# Antibody substitutions against a DUF2004 domain protein

The target is a DUF2004 domain-containing protein from a Verrucomicrobiaceae bacterium: MSRKKTEIIRKRTQTALDAIKSAHGTRGDEYGATLFVSHHLQEIPGEYWEEHCKTATPTPAQVLGLLELRSDFDDDDDDFSSFDFTLPGEATDYVLCVTINDDGEVEDISMES

The starting antibody Fv: VH: QVQLQQSGAELVKPGASVKISCKASGYTITRIVMNWVKQRPGKGLEWIGQIHLAFGITNYNGKFKGKATLTADKSSSTAYMQFSSLTSEDSAVYFCAREPSYKSLAMDYWGQGTTLTVSS VL: DIQMTQTTSSLSASLGDRVSISCRASQDIDNYLNWYQQKPDGTVKLLIHYASELHSGVPSRFSGSGFGTDYSLTITNLEQEDIATYFCQQADVYPLTFGAGTKLEIK

A model of the two together, with the target as the first chain:
């Protein structure tokens, strides 16, 4: 992986995480990060949250703070447009998918399986 | 590229049920919300409800709760709207309309419309 | 429910004219206001979303403005293709609601 490609991935990962945090709770994110948080707070036992957040009742910010990049990029990738995030410990089959256009702007945030 | 193809016109009797389909092509079903809209001549447009095609999450206009049922078949990229206990007030053109699930909050592509006539 | 009012039900104008179509919401809708065009053959297209953002592929002679409860759609340099009915729609609160429409005719 070239140094230039590694830096693009790092910058876009941070762009995606920032966009997720900013979108949560907004009207245009009803089925994105907002749904991801509410779904998993409802479906995952409090024991998981105690382990990972030190509380059985984490805030949305604490849940989103746990997100880990799941996307795998190789040397043949040139567009770096789709970034999948999920919760640690294989707690869910769902991902929060962020798409980024050629201009480096976030186009979509969606919960996907 | 994006296309919404609705099922054909329906002529039915009062008290019957009908199911109208809307097949989506040219995009990923997991990222859209399908809206349904009623149009009667001189009555304007009424929002019936919406369904998220991937998760089946629905939201209804209370006026149409109990009258309309929204479903989706993820494998065929098709949304359905079923009416029950039809009356002449249900005679209208019905549209499906796509709303991207992120940020847009607008119905950016519409189907061609399905005319329903309820005649005794 | 939010009531959307388009007080002008029909409007006549000449080719090349500038027209504005008004829409009022019964409460503040925070710019969650869309404009749609319905052609005489029944086809519907999105023109404007979020009060003033032009939808992809829509000619720049269409524009939206307003805030709070009061919104307008402006069409400049009217063309024959602009013969249609124009609807506003609020996206702030469920149920989603539409104005009654304004029919534009070219004399």
């Amino acid at each position: 992986m070239s140094r230039k490609k590694t830096e693009i991935i790092r910058k876009r990962t941070q762009t995606a995480l920032d966009a997720i945090k900013s979108a949560h709770g907004t009207r245009g994110d009803e089925y994105g990060a907002t749904l991801f948080v509410s779904h998993h707070l409802q479906e995952i036992p409090g024991e998981y949250w105690e382990e990972h957040c030190k509380t059985a009742t984490p805030t949305p910010a604490q849940v989103l703070g746990l997100l880990e990049l799941r996307s795998d990029f190789d040397d043949d990738d040139d567009d770096f447009s789709s970034f999948d995030f999920t919760l640690p410990g294989e707690a869910t089959d769902y991902v929060l998918c962020v798409t980024i256009n050629d201009d480096g702007e976030v186009e979509d945030i969606s919960m996907e399986s | 590229q994006v296309q919404l193809q609705q099922s054909g016109a329906e002529l039915v009797k009062p008290g019957a049920s009908v199911k109208i389909s809307c097949k989506a092509s040219g995009y990923t079903i997991t990222r859209i919300v399908m809206n349904w809209v009623k149009q009667r001549p001189g009555k304007g447009l009424e929002w019936i409800g919406q369904i998220h095609l991937a998760f089946g999450i629905t939201n209804y206009n209370g006026k149409f709760k109990g009258k309309a049922t929204l479903t989706a078949d993820k494998s065929s990229s098709t949304a359905y709207m079923q009416f029950s206990s039809l009356t002449s007030e249900d005679s209208a053109v019905y549209f499906c309309a796509r709303e991207p699930s992120y940020k847009s909050l607008a119905m950016d592509y519409w189907g061609q419309g399905t005319t329903l006539t309820v005649s005794s | 429910d939010i009531q959307m009012t388009q007080t002008t039900s029909s409007l006549s104008a000449s080719l090349g004219d500038r027209v504005s179509i008004s829409c009022r919401a019964s409460q503040d809708i925070d710019n969650y206001l869309n404009w749609y065009q319905q052609k005489p053959d029944g086809t519907v297209k999105l023109l404007i979303h979020y009060a003033s953002e032009l939808h992809s592929g829509v000619p720049s002679r269409f524009s939206g403005s307003g805030f709070g409860t009061d919104y307008s759609l402006t069409i400049t340099n009217l063309e024959q293709e602009d013969i249609a009915t124009y609807f506003c729609q609020q996206a702030d609160v469920y149920p989603l609601t539409f104005g009654a429409g304004t029919k534009l005719e070219i004399k």

HC and LC mark the antibody's heavy and light chains, each numbered sequentially. The site spans the target's R27–Y31 loop, helical L35 and strand residues around D108. All structures and outcomes here are computed, not measured, and real binding may differ. Each trial modifies the reference, the best design so far.

## Trial 1

Problem: HC I32 makes no steady target contact, while HC S101 in CDR-H3 rests against target Y31. Does HC I32Y+S101Q weaken predicted binding?

Solution: No, it strengthens it, and this becomes the reference. HC Q101 keeps the Y31 contact and hydrogen-bonds to target D108 and S110, while HC R31 switches its hydrogen bond from target S110 to T99. HC Y32 makes no steady contact. Glutamine's longer reach plausibly helps, though neither substitution is tested alone.

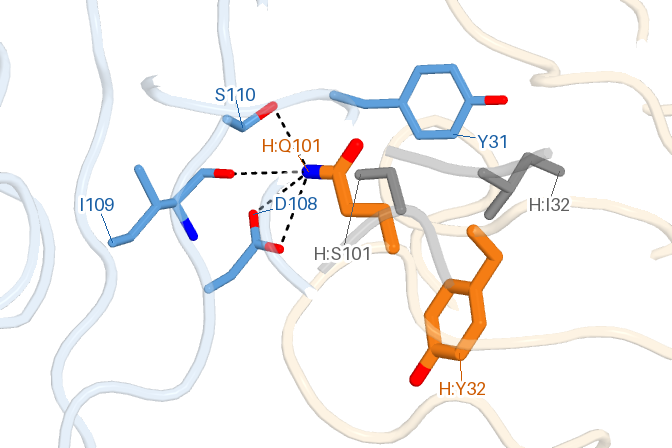
HC I32Y+S101Q near target Y31, D108, I109 and S110, with old side chains gray, new ones orange and target residues blue. These views use one predicted model apiece and draw its polar contacts as dashes; some don't hold up in repeat predictions, and the text doesn't count them.

## Trial 2

Problem: HC K103 in CDR-H3 shares a backbone hydrogen bond with target G28. Evaluate HC K103P: better, worse or equivalent?

Solution: Far worse, by prediction, with no reliable placement on the target. Proline lacks an amide hydrogen and restricts the backbone, so it may disrupt that pairing.

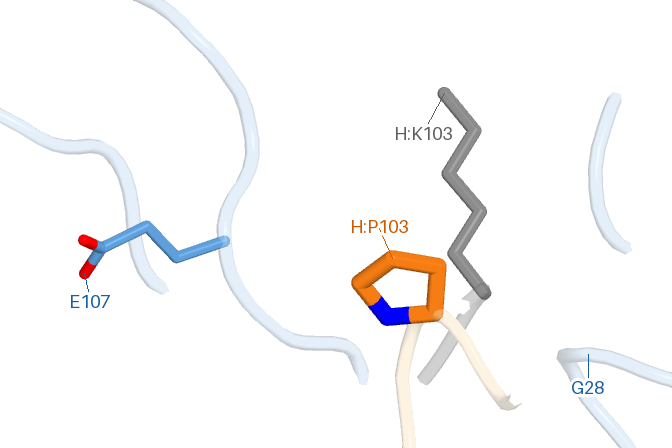
HC K103P overlaid on the reference pose, near target G28 and E107.

## Trial 3

Problem: HC A54 in CDR-H2 has no consistent target contact. After HC A54L, how well does the antibody bind?

Solution: Less well, the prediction suggests. Leucine only grazes target M111, perhaps adding bulk without useful burial.

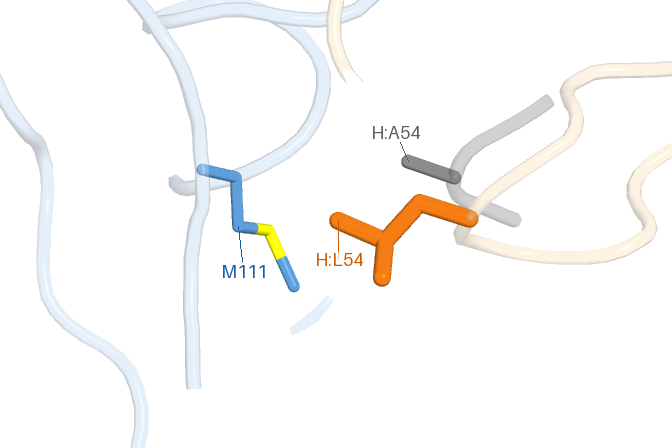
HC A54L beside target M111.

## Trial 4

Problem: HC L105 in CDR-H3 lies against target R27 and G28. Might HC L105F make a weaker binder?

Solution: Yes, a far weaker one is predicted. Phenylalanine touches the same residues, so contacts alone do not explain this. A rigid ring may fit the space poorly.

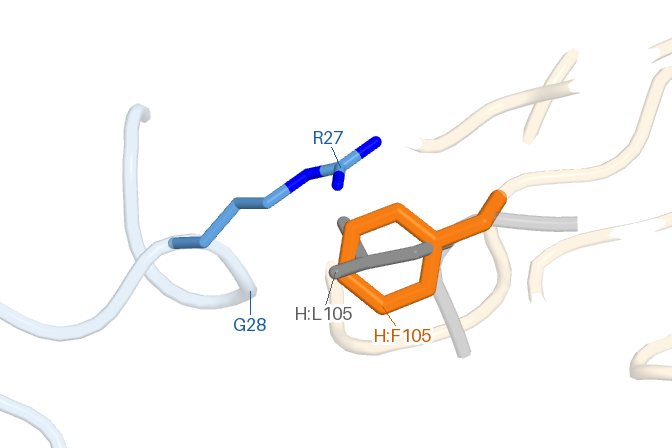
HC L105F beside target R27 and G28.

## Trial 5

Problem: HC V33 touches target Y31, and HC Y102 covers target V106–I109. In CDR-L3, LC D92 makes a backbone hydrogen bond with target R27, which LC L96 grazes. Is HC V33I+Y102S with LC D92G+L96N better, worse or equivalent?

Solution: Predicted binding is worse. HC I33 still touches Y31, and LC G92 and N96 only brush R27. HC S102 hydrogen-bonds to target D108 but gives up the ring's broad packing, a plausible cost. The hydrogen bonds from HC R31 to target T99 and HC Q101 to target S110 also disappear.

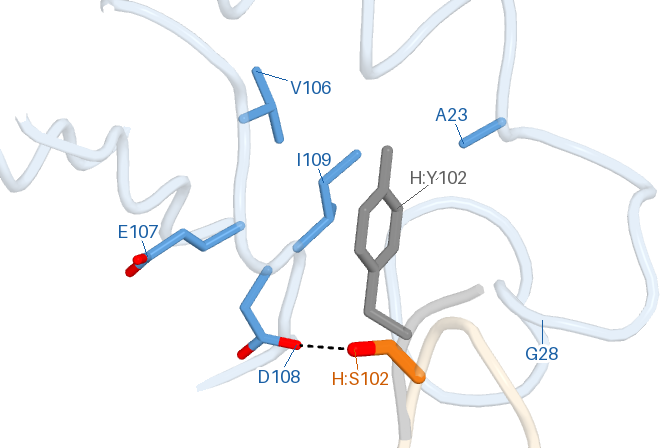
HC Y102S near target A23, G28 and V106–I109.

## Trial 6

Problem: HC Y102 lies along target V106–I109, and HC L105 against target R27 and G28. How does the antibody fare after HC Y102H+L105Y?

Solution: It is expected to bind far less well, and no dependable pose emerges. An aromatic at HC 105 echoes trial 4, although the smaller, more polar histidine may also contribute.

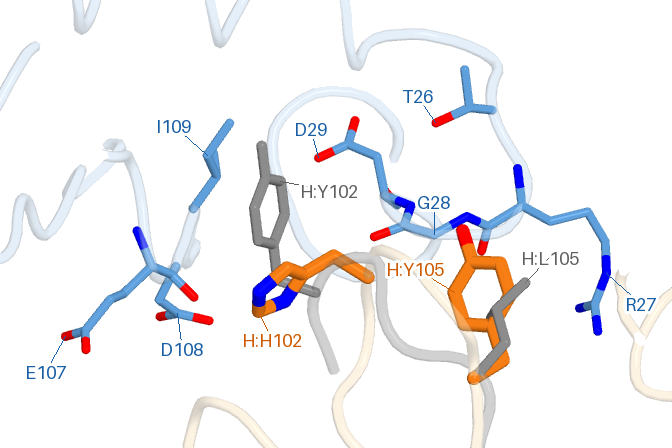
HC Y102H+L105Y overlaid on the reference pose, near target T26–D29 and E107–I109.

## Trial 7

Problem: In CDR-H2, HC H52 contacts target Y31, and HC F55 contacts target L35 and M111. Does HC H52F+F55M weaken binding?

Solution: Yes, greatly, in the prediction, which leaves the complex's arrangement uncertain. Phenylalanine might crowd Y31, but its effect cannot be separated from methionine's.

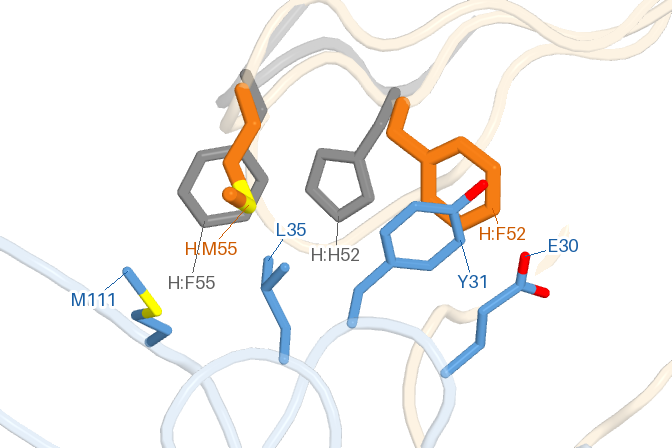
HC H52F+F55M overlaid on the reference pose, near target E30, Y31, L35 and M111.

## Trial 8

Problem: HC H52 touches target Y31, and HC L105 target R27 and G28. LC A91's backbone hydrogen-bonds to R27, while LC Y94 touches R27 and hydrogen-bonds to target E30. Evaluate HC H52D+L105F with LC A91L+Y94L.

Solution: A far worse binder is predicted, without a trustworthy pose. HC L105F is already damaging alone, and LC Y94L removes the hydroxyl available to E30. Individual effects remain unresolved.

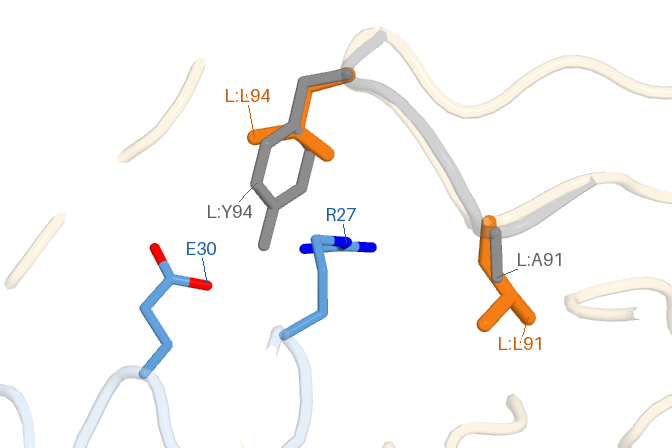
LC A91L+Y94L overlaid on the reference pose, near target R27 and E30.

## Trial 9

Problem: HC R31 forms salt bridges with target D108 and E112, and HC F55 touches target L35 and M111. HC Q101 hydrogen-bonds to target D108 and S110, and HC Y102 covers target V106–I109. How well does HC R31K+F55M+Q101N+Y102E bind?

Solution: Far less well, by prediction, and its position is uncertain. Glutamate near acidic target E107 and D108 may be repelled, while lysine and asparagine may fall short of their partners.

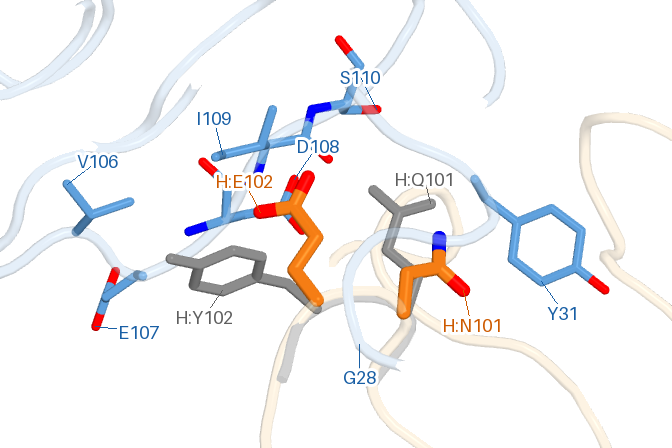
HC Q101N+Y102E overlaid on the reference pose, near target G28, Y31 and V106–S110.

## Trial 10

Problem: HC F55 sits against target L35 and M111, and HC Y102 against target V106–I109. Would HC F55Y+Y102L be a weaker binder?

Solution: Yes, much weaker in the model, with no convincing pose. The added hydroxyl may suit that nonpolar patch poorly, or leucine may cover the strand less well than a flat ring.

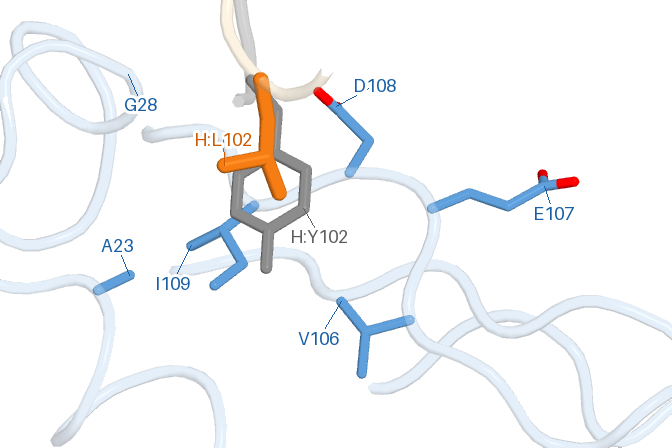
HC Y102L near target A23, G28 and V106–I109.

## Trial 11

Problem: HC F55 contacts target L35 and M111. The backbones of LC A91 and D92 hydrogen-bond to target R27, while LC V93 has no steady contact. Is HC F55L with LC A91L+D92G+V93G better, worse or equivalent?

Solution: Far better, by prediction, and it becomes the reference. HC L55 only skims target Y31, L35 and M111. LC L91 keeps the backbone bond, neither glycine makes steady contact, and LC Y32 gains packing against R27. The contacts do not readily explain so large a gain. Glycines may let CDR-L3 settle better, but LC A91L and D92G each also appear in unsuccessful combinations, so no substitution earns individual credit.

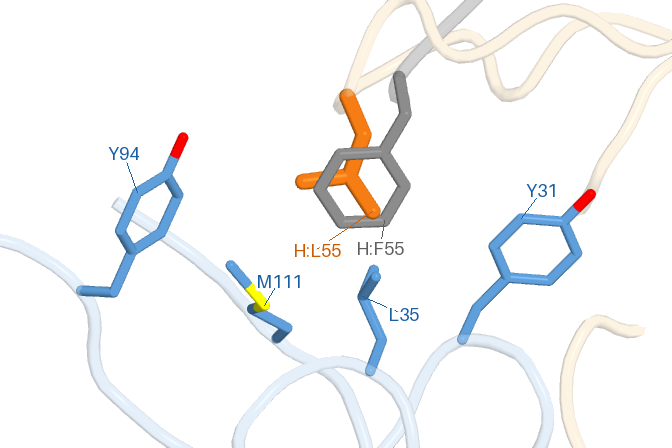
HC F55L near target Y31, L35, Y94 and M111.

## Trial 12

Problem: LC Y32 in CDR-L1 rests against target R27. After LC Y32W, how well does the antibody bind?

Solution: Better than before, the model suggests, making this the reference. Tryptophan contacts the same arginine, and its larger ring system probably offers more surface for packing and cation–π attraction.

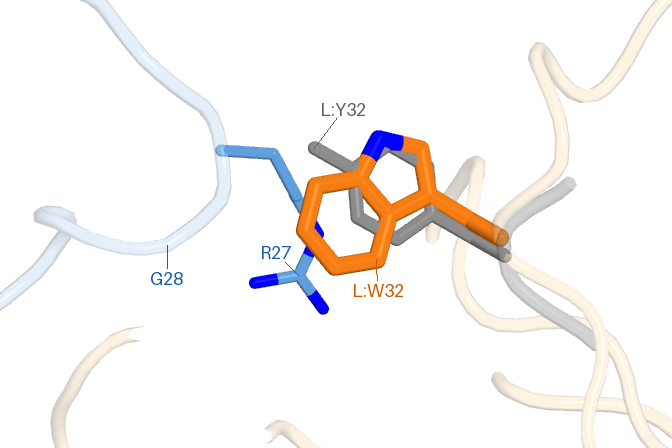
LC Y32W beside target R27 and G28.

## Trial 13

Problem: HC R31 pairs with target D108 and T99, HC V33 and I57 touch target Y31, and LC Y94 hydrogen-bonds to target E30. Does HC R31H+V33A+I57V with LC Y94F weaken binding?

Solution: Yes, sharply, by prediction, leaving no credible pose. Losing arginine's charge, trimming the packing around Y31 and removing the tyrosine hydroxyl could all contribute.

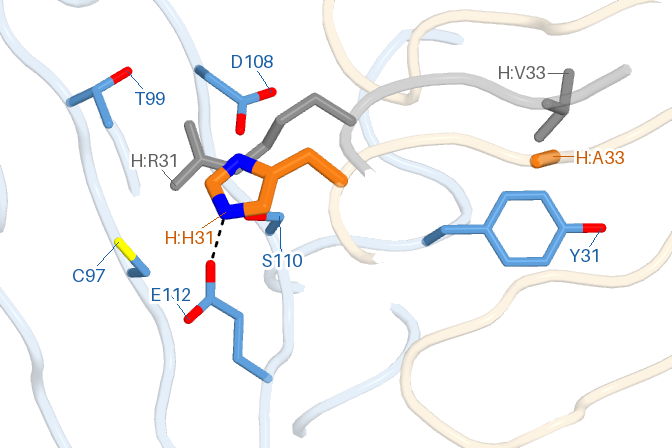
HC R31H+V33A near target Y31, C97, T99, D108, S110 and E112.

## Trial 14

Problem: HC H52 lies against target Y31. Evaluate HC H52L: better, worse or equivalent?

Solution: About equivalent in predicted binding, so the reference stays. Leucine keeps the Y31 contact. HC L55 gains packing against target M111, and HC Q101 trades target S110 for the I109 backbone, while HC I57 loses Y31 and HC Y102 loses target V106. These shifts may cancel.

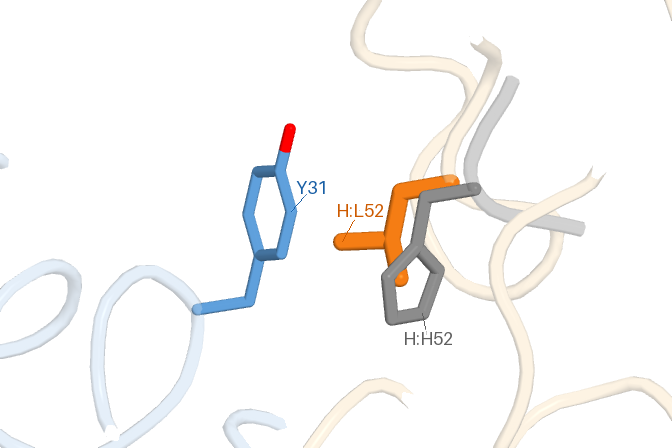
HC H52L beside target Y31.

## Trial 15

Problem: HC H52 touches target Y31, while HC S104 in CDR-H3 has no steady contact. How well does HC H52L+S104Y bind?

Solution: About as well as the reference, by prediction, and it is not kept. Contacts shift as in trial 14, with HC Y102 also touching target D29. HC Y104 finds no steady partner, which may explain its lack of effect.

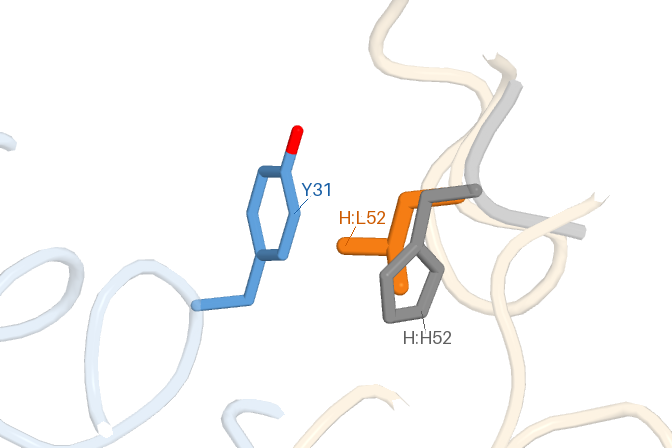
HC H52L beside target Y31.

## What the target wants

The best design comes from trial 12, carries HC I32Y+F55L+S101Q and LC Y32W+A91L+D92G+V93G, and is predicted to bind far better than the start: VH: QVQLQQSGAELVKPGASVKISCKASGYTITRYVMNWVKQRPGKGLEWIGQIHLALGITNYNGKFKGKATLTADKSSSTAYMQFSSLTSEDSAVYFCAREPQYKSLAMDYWGQGTTLTVSS VL: DIQMTQTTSSLSASLGDRVSISCRASQDIDNWLNWYQQKPDGTVKLLIHYASELHSGVPSRFSGSGFGTDYSLTITNLEQEDIATYFCQQLGGYPLTFGAGTKLEIK

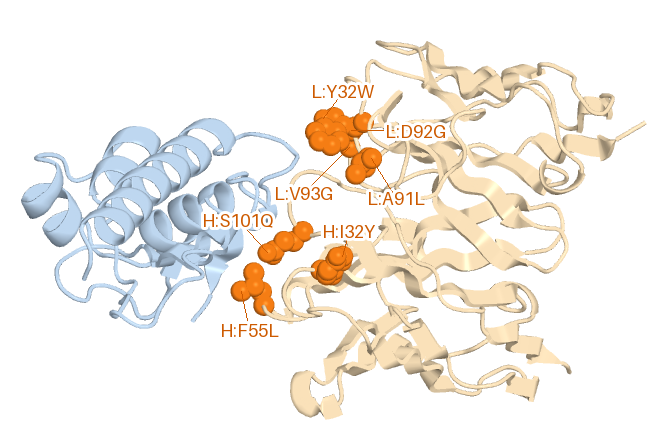
The final complex, with the target pale blue, the antibody pale orange and substituted side chains as orange spheres.

Along the target's acidic strand, the predictions favor arginine at HC 31 and glutamine at HC 101 for D108 and its neighbors, with tyrosine at HC 102 covering V106–I109. Target Y31 is held by HC V33, H52, I57 and Q101, with a hydrogen bond from HC Q50. Leucine serves about equally at HC 52.

At the target's loop, they favor tryptophan at LC 32 and leucine at HC 105 against R27. The interface also retains backbone hydrogen bonds from LC L91 to R27 and HC K103 to G28, and LC Y94's hydrogen bond to E30. Leucines at HC 55 and LC 91 and glycines at LC 92 and 93 are supported only as a group.

The predictions disfavor proline at HC 103, leucine at HC 54 and aromatics at HC 105. Every replacement of HC R31, HC Y102 or LC Y94 also fares worse, though always alongside other substitutions.